Interviewer: A tryptophan sits at one edge of this site, on a response regulator transcription factor from a Chloroflexota bacterium. We start with a 90-residue minibinder.

Target: MAPLKALVVDDSAPMREAMKEAMRSIRECLVVGEGGDGLEALELARQLRPDLVIMDINMPRMGGLEATRRLKVELPDTQVVLVSTSLEPEVREEALRCGGAACLEKGPELWQGLQAVVSQLAQLSPAS

Starting binder: MKWRKFGMSREEIEELKKDLRENGKITLPNPDTGEEEEYSLDDSESVFKALFQLDQIYKYFLENGDPELLEEFDELIRLFLALLRYYRSQ

Modelled complex:
């Protein structure tokens, strides 16, 4: 089974690298690109046609919620997992309304959260 | 005075850079407890935790800290990332 192709998008260099490190620990996926805002996410997704995007909500120029709305129109087969420093119920609801497959908090348990969600999405995905 | 929550000084940041260069290790305060935790560049979960803590400390200094201290901490982050790339190339 080929691994899911994943993009990692966050405006913080250490957080991008942290998420890439967590994703490397997941056998079901391969990180194929990274970006610093929602516009870069859209550009990379068009080029790379990933199965999955891990996307921060709060980014300059274009945030993750708007990027997700546009992605789901252009590339409906691409799954988006949104991440946020603070995961209030309103933020979670809006993330799912935008078409996100899941929404995770950037906190101590993000490592395990990414592993669980990505493994679950890999099981639901037919062979790409 | 909120930047003192982490208890870092310029001298402490320089010591972190030195330990990182010489030993591939970094000891960072836990923002909730104040207790120090050691992280190693040769362990993926350790690297993840260190990067998460570096990001949180950087954002704390950005909101509450001295601009010169913030610049020195940014240098520490860049050093960490450069060394991580070296470790990954082995």

What surrounds that tryptophan?

Designer: The target's W111 and L110 adjoin a helix bearing nonpolar P14, M15, A18 and A22 and charged E17, K20, E21 and R24. Loops contribute S12, K106 and G107. The binder faces them with its second and third helices. All structures and outcomes here are model predictions, untested by experiment.

Interviewer: What does L51->F/K59->R do to the binder?

Designer: L51 rests against the target's P14, E17 and A18, and K59 sits near its like-charged K106. The pair scores far below the starting baseline. F51 keeps only A18, while R59 forms a salt bridge with the target's D11 but remains near K106. The ring may fit poorly, though either swap could be responsible.

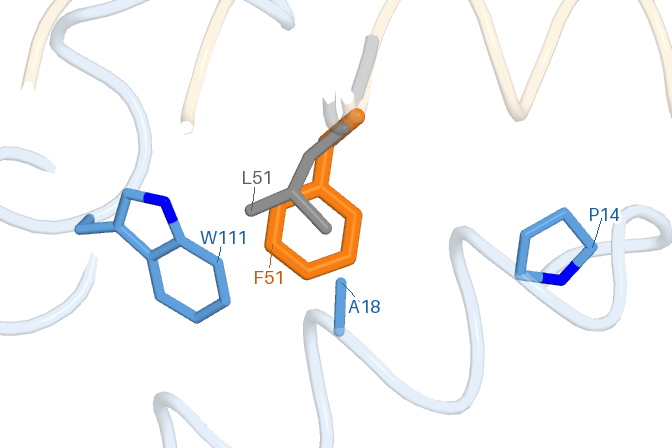
L51->F near target P14, A18 and W111, with the old binder overlaid on the new pose, the old side chain gray, the new orange and target residues blue. Dashes in these pictures mark polar contacts in a single prediction; a bond that most other predictions lack is treated as absent in the text.

Interviewer: And F52->H/D55->Y?

Designer: F52 covers the target's M15, K106 and G107; D55 hydrogen-bonds to its S12 and touches P14. The predicted effect is strongly negative. No reliable binding arrangement emerges, so contacts cannot explain the loss.

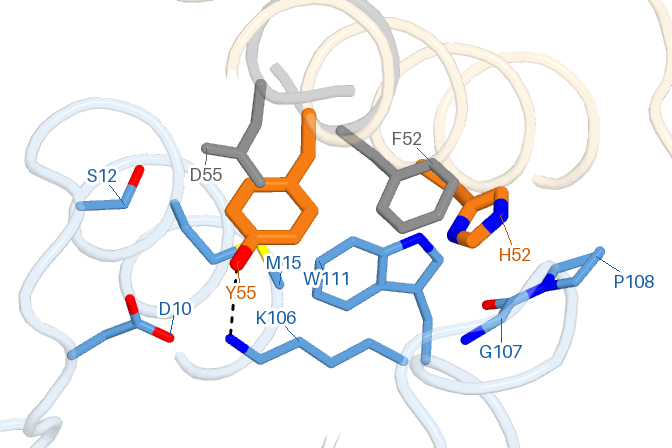
F52->H/D55->Y with target S12, M15, K106 and G107.

Interviewer: What about S44->K/F48->Y?

Designer: S44 hydrogen-bonds to the target's E21, and F48 nestles among its A18, A22, L110 and W111. This is predicted to be very damaging. K44 leaves E21 for W111. Y48 hydrogen-bonds to the target's G107 backbone but loses A22 and L110. A hydroxyl may suit that greasy hollow poorly, and the lost serine bond could also matter.

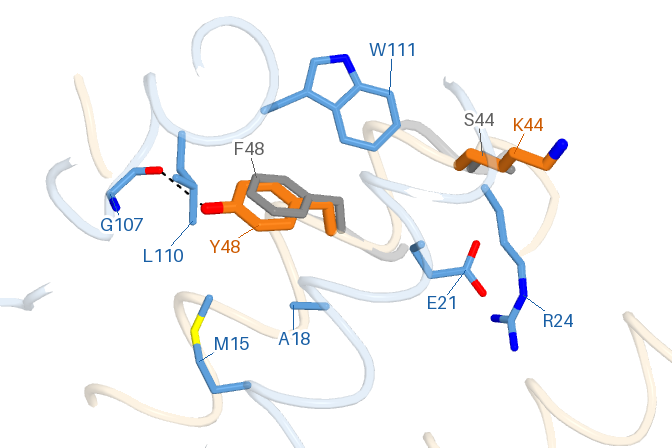
S44->K/F48->Y with target A18, E21, G107, L110 and W111.

Interviewer: How does L51->F/D55->S fare?

Designer: Both residues touch the target's P14, with L51 also on E17 and A18 and D55 bonded to S12. The round is computed to be highly unfavorable. F51 keeps leucine's partners this time, while S55 touches P14 and M15 without the S12 bond. Both F51 variants fare badly, which suggests a preference for leucine, but each carries another swap.

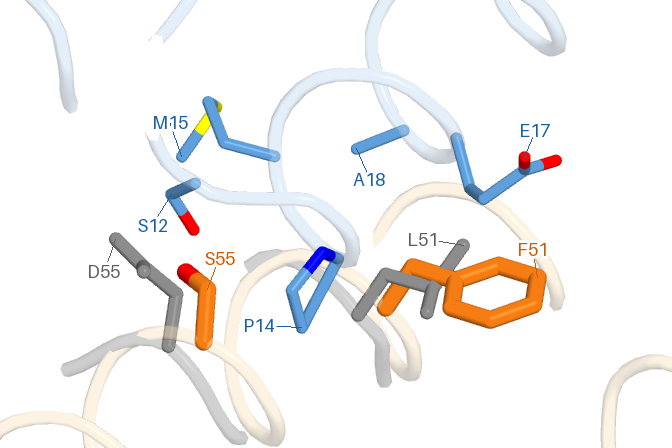
L51->F/D55->S with target S12, P14, M15, E17 and A18.

Interviewer: Take D55->H/L84->N.

Designer: D55 holds the target's S12, while L84, on the binder's third helix, only grazes E17. The variant scores below the baseline. H55 keeps the S12 bond and P14 contact and adds M15, N84 hydrogen-bonds to the target's E21, and the binder's K59 is no longer close to K106. These look like gains, so the contacts don't explain the result.

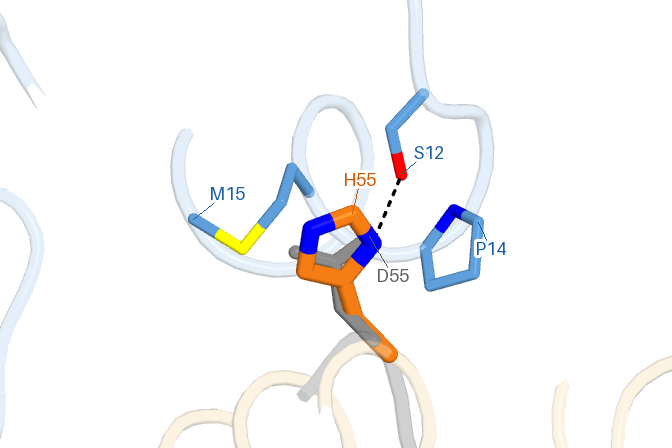
D55->H with target S12, P14 and M15.

Interviewer: What happens with F52->L/Y58->E?

Designer: F52 lies across the target's M15, G107 and K106, and Y58 has no lasting contact. The predicted effect is positive, and this becomes the baseline. L52 retains M15 and G107 but releases K106, E58 brushes the target's P14, and the binder's R88 now leans on R24. A smaller hydrophobic side chain may sit more comfortably against the loop, though E58 could share the credit.

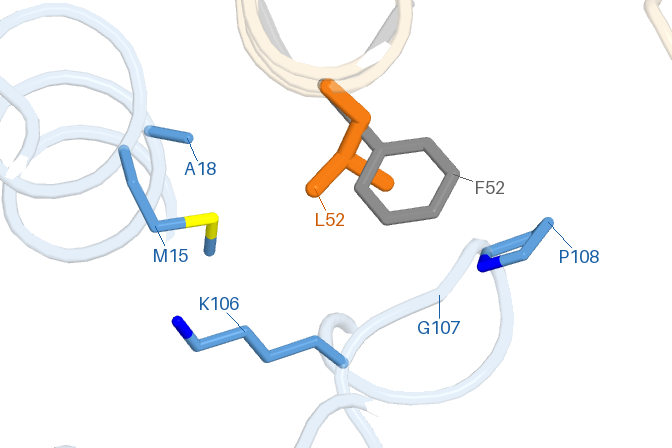
F52->L with target M15, K106 and G107.

Interviewer: From there, S44->N/R88->N?

Designer: S44 bonds to the target's E21. R88 forms salt bridges with its E17 and E21, while lying near the positive K20 and R24. The pair is predicted to be severely damaging. N44 only skims the target's E21 and W111, and N88 its E21 and R24. Losing the hydrogen bond and salt bridges together probably leaves this acidic patch without good partners.

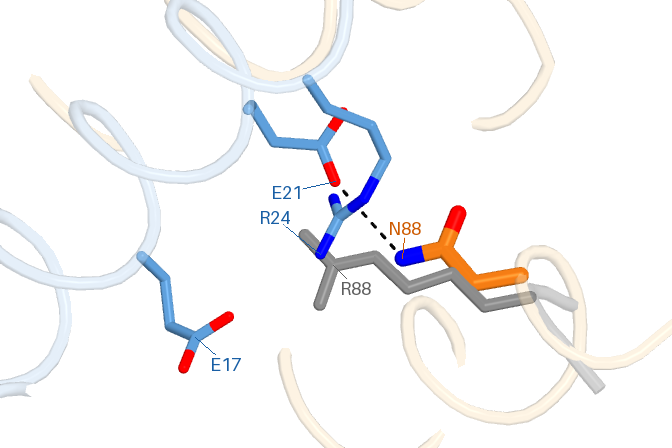
R88->N with target E17, E21 and R24.

Interviewer: And L52->R/R88->M?

Designer: L52 covers the target's M15 and G107, and R88 pairs with its glutamates. This scores far below the baseline. The binder shifts, bringing R52 to the target's T85 and M88 to its A22. The binder's S44 loses E21, and its E45 trades W111 for P108. Adding charge at a nonpolar contact while removing it from a salt bridge may unseat the interface.

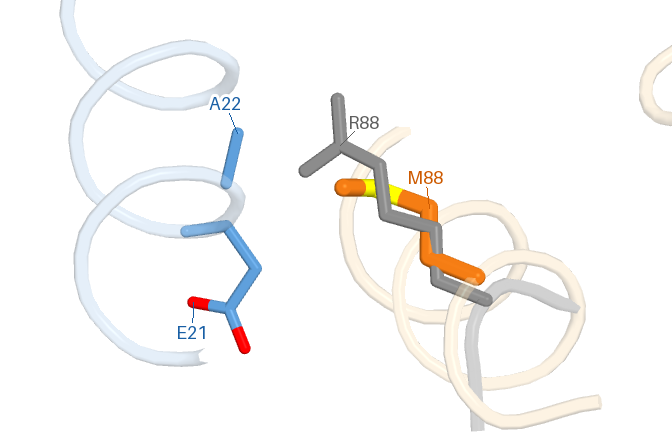
R88->M with target E21 and A22, the old binder overlaid on the new pose.

Interviewer: What comes of L81->I/L84->R?

Designer: L81 lies against the target's E17, and L84 makes glancing contact with E17 and E21. The change is predicted to be advantageous, so both swaps join the baseline. I81 keeps the E17 contact, and R84 forms a salt bridge with E21, while the binder's R88 gives up its bridges to both glutamates. Position 84 may be a better place from which to offer a positive charge, although isoleucine's contribution isn't separated.

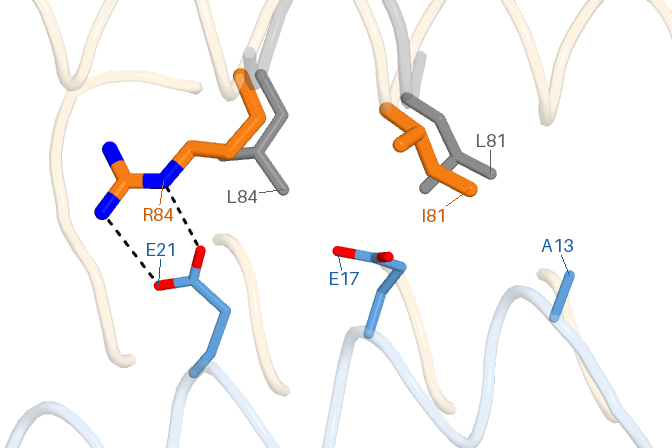
L81->I/L84->R with target A13, E17 and E21.

Interviewer: How about L54->M/I77->V?

Designer: L54 has no persistent partner, and I77 touches the target's P14. The pair is predicted to be tolerated, leaving the baseline unchanged. V77 still reaches P14, M54 brushes it, and the binder's E58 settles against it. Modest reshaping around the proline seems to matter little.

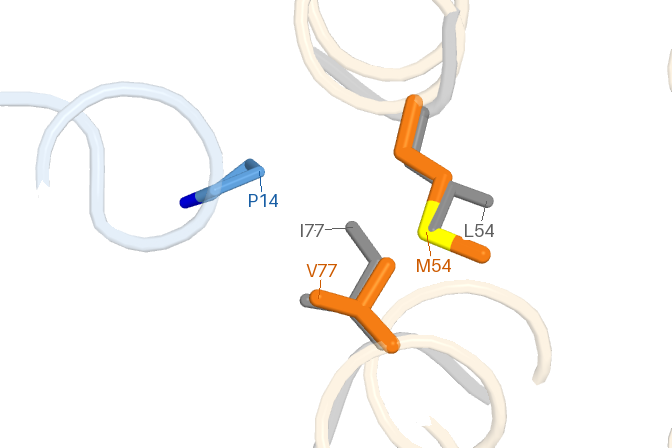
L54->M/I77->V with target P14.

Interviewer: What of L52->H/R88->D?

Designer: L52 sits on the target's M15 and G107. R88 now rests against its R24, positive beside positive. The round is computed to be unfavorable. H52 keeps leucine's contacts and hydrogen-bonds to the target's K106 backbone, and D88 bridges to R24. The new contacts don't account for the drop, though partly burying a polar histidine could cost more than its bond returns.

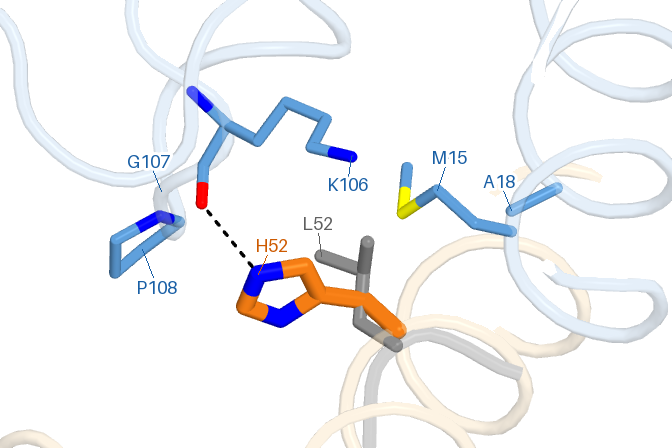
L52->H with target M15, K106 and G107.

Interviewer: And D43->K/K49->M?

Designer: Neither D43, in a binder loop, nor K49, on its second helix, steadily touches the target. The predicted effect is neutral, and neither swap is kept. K43 stays free, while M49 reaches the target's P108, apparently too peripheral a contact to help.

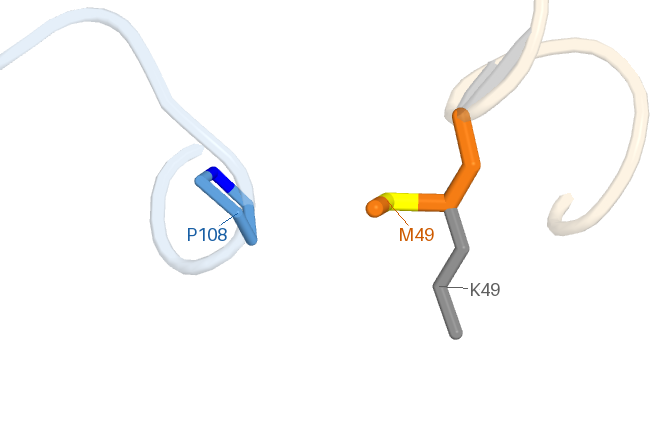
K49->M with target P108.

Interviewer: What does L54->M/Y60->H give?

Designer: Both original residues lack regular target contacts. The variant scores about level with the baseline, which stands. M54 again just reaches the target's P14 and H60 finds no partner, so the interface is little altered.

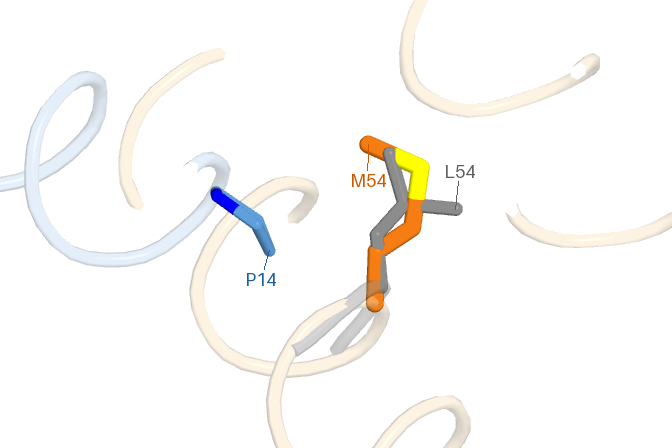
L54->M with target P14.

Interviewer: How does R21->K/E71->A compare?

Designer: The binder's R21, on its first helix, and E71, on its third, have no stable contact with the target. The swaps are predicted to be tolerated but aren't carried forward. Neither replacement engages the target, which probably explains the indifference.

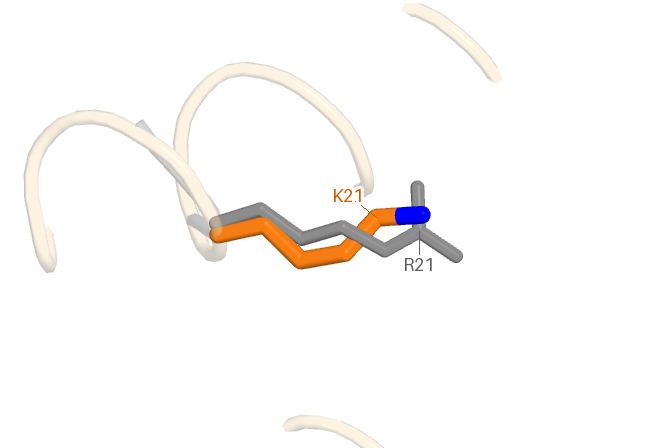
R21->K in the binder, with no target residue near enough to draw.

Interviewer: What about E45->L/D55->Y?

Designer: E45 leans on the target's W111, and D55 has its S12 bond and P14 contact. This is computed to be neutral, so the baseline stays. L45 keeps W111. Y55 spreads over the target's S12, P14, M15, T85 and K106, hydrogen-bonding to K106, while the binder's E58 takes over the S12 bond. That substitution may compensate for losing aspartate. E58 was absent when tyrosine appeared alongside H52, so the two rounds aren't directly comparable.

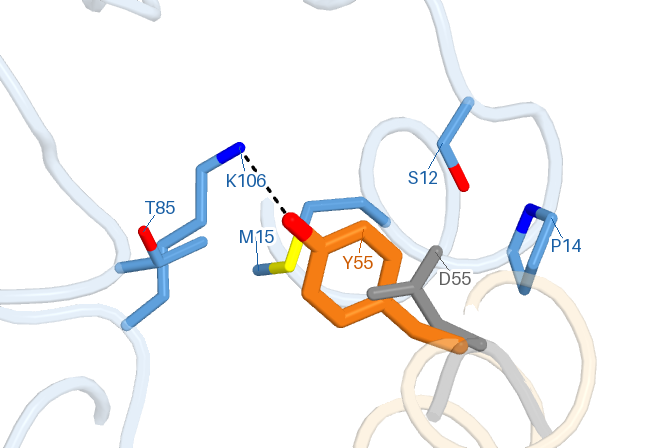
D55->Y with target S12, P14, M15, T85 and K106.

Interviewer: And L52->D/R85->H?

Designer: L52 covers the target's M15 and G107. The binder's R85 forms a salt bridge with the target's E17, near K20. The predicted effect is sharply negative. The binder finds no dependable placement, leaving no contacts to interpret. A carboxylate against methionine and a lost salt bridge are both plausible costs.

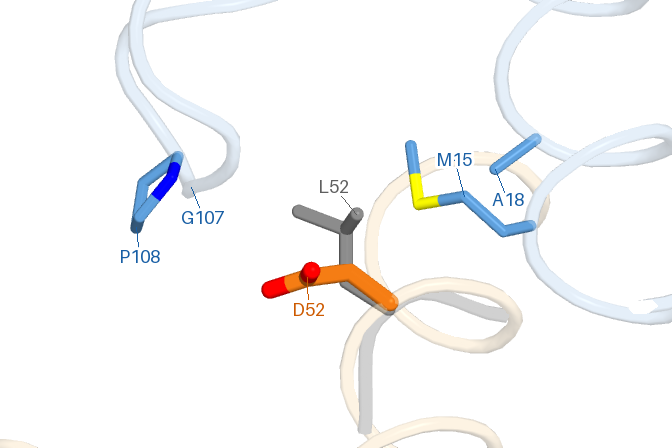
L52->D with target M15, A18, G107 and P108, the variant overlaid on the earlier design's pose.

Interviewer: What happens with I81->N/R88->E?

Designer: I81 lies along the target's E17, and R88 along its R24. The pair scores far below the baseline. N81 hardly reaches E17. E88 bridges to R24 but sits near the target's negative E21. Looser packing and that repulsion could each outweigh the bridge.

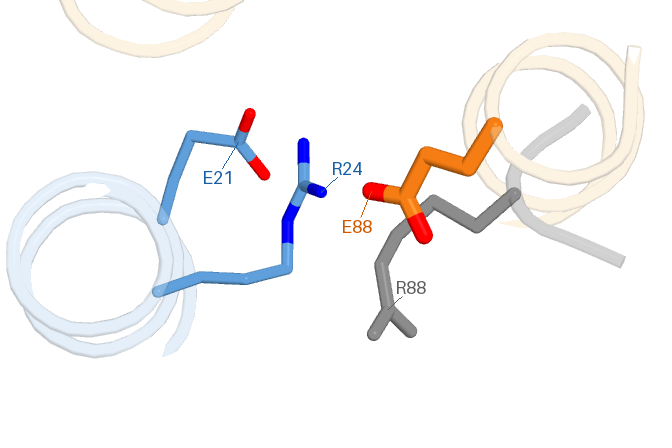
R88->E with target E21 and R24.

Interviewer: Which design comes out best overall?

Designer: The one carrying F52->L/Y58->E/L81->I/L84->R. It scores above the start, and its interface is predicted with confidence.

Final binder: MKWRKFGMSREEIEELKKDLRENGKITLPNPDTGEEEEYSLDDSESVFKALLQLDQIEKYFLENGDPELLEEFDELIRLFIALRRYYRSQ

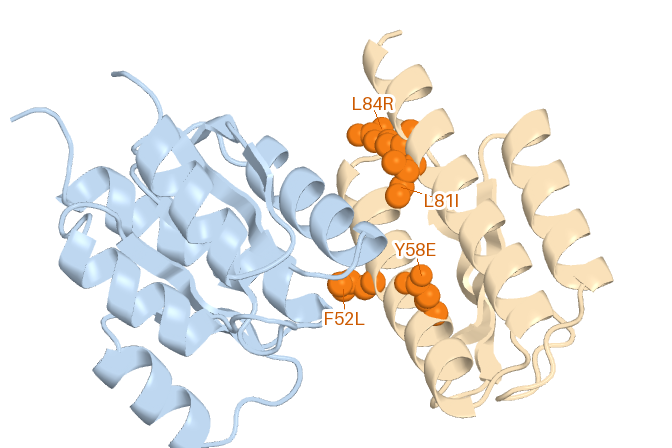
The final complex, with the target pale blue, the binder pale orange and side chains that differ from the start as orange spheres.

Interviewer: So what does this target want from a binder?

Designer: The predictions favor a nonpolar center: binder F48 against the target's A18, A22, L110 and W111, L51 across P14, E17 and A18, and leucine at 52 over M15 and G107. Beside it, they favor aliphatic side chains at binder positions 77 and 81, against the target's P14 and E17.

For the polar rim, they favor binder S44 and R84 toward the target's E21, R85 toward E17, and a hydrogen-bond partner for S12, supplied by D55. Binder R88 is worth keeping despite the neighboring target R24, since every variant replacing it scores lower.

The predictions argue against polar or charged residues at binder position 52, a ring at 51, tyrosine at 48, asparagine at 81, and stripping the target's glutamates of partners. An added hydrogen bond or salt bridge is no guarantee of improvement. Because every round pairs swaps, these preferences are inferences from combinations.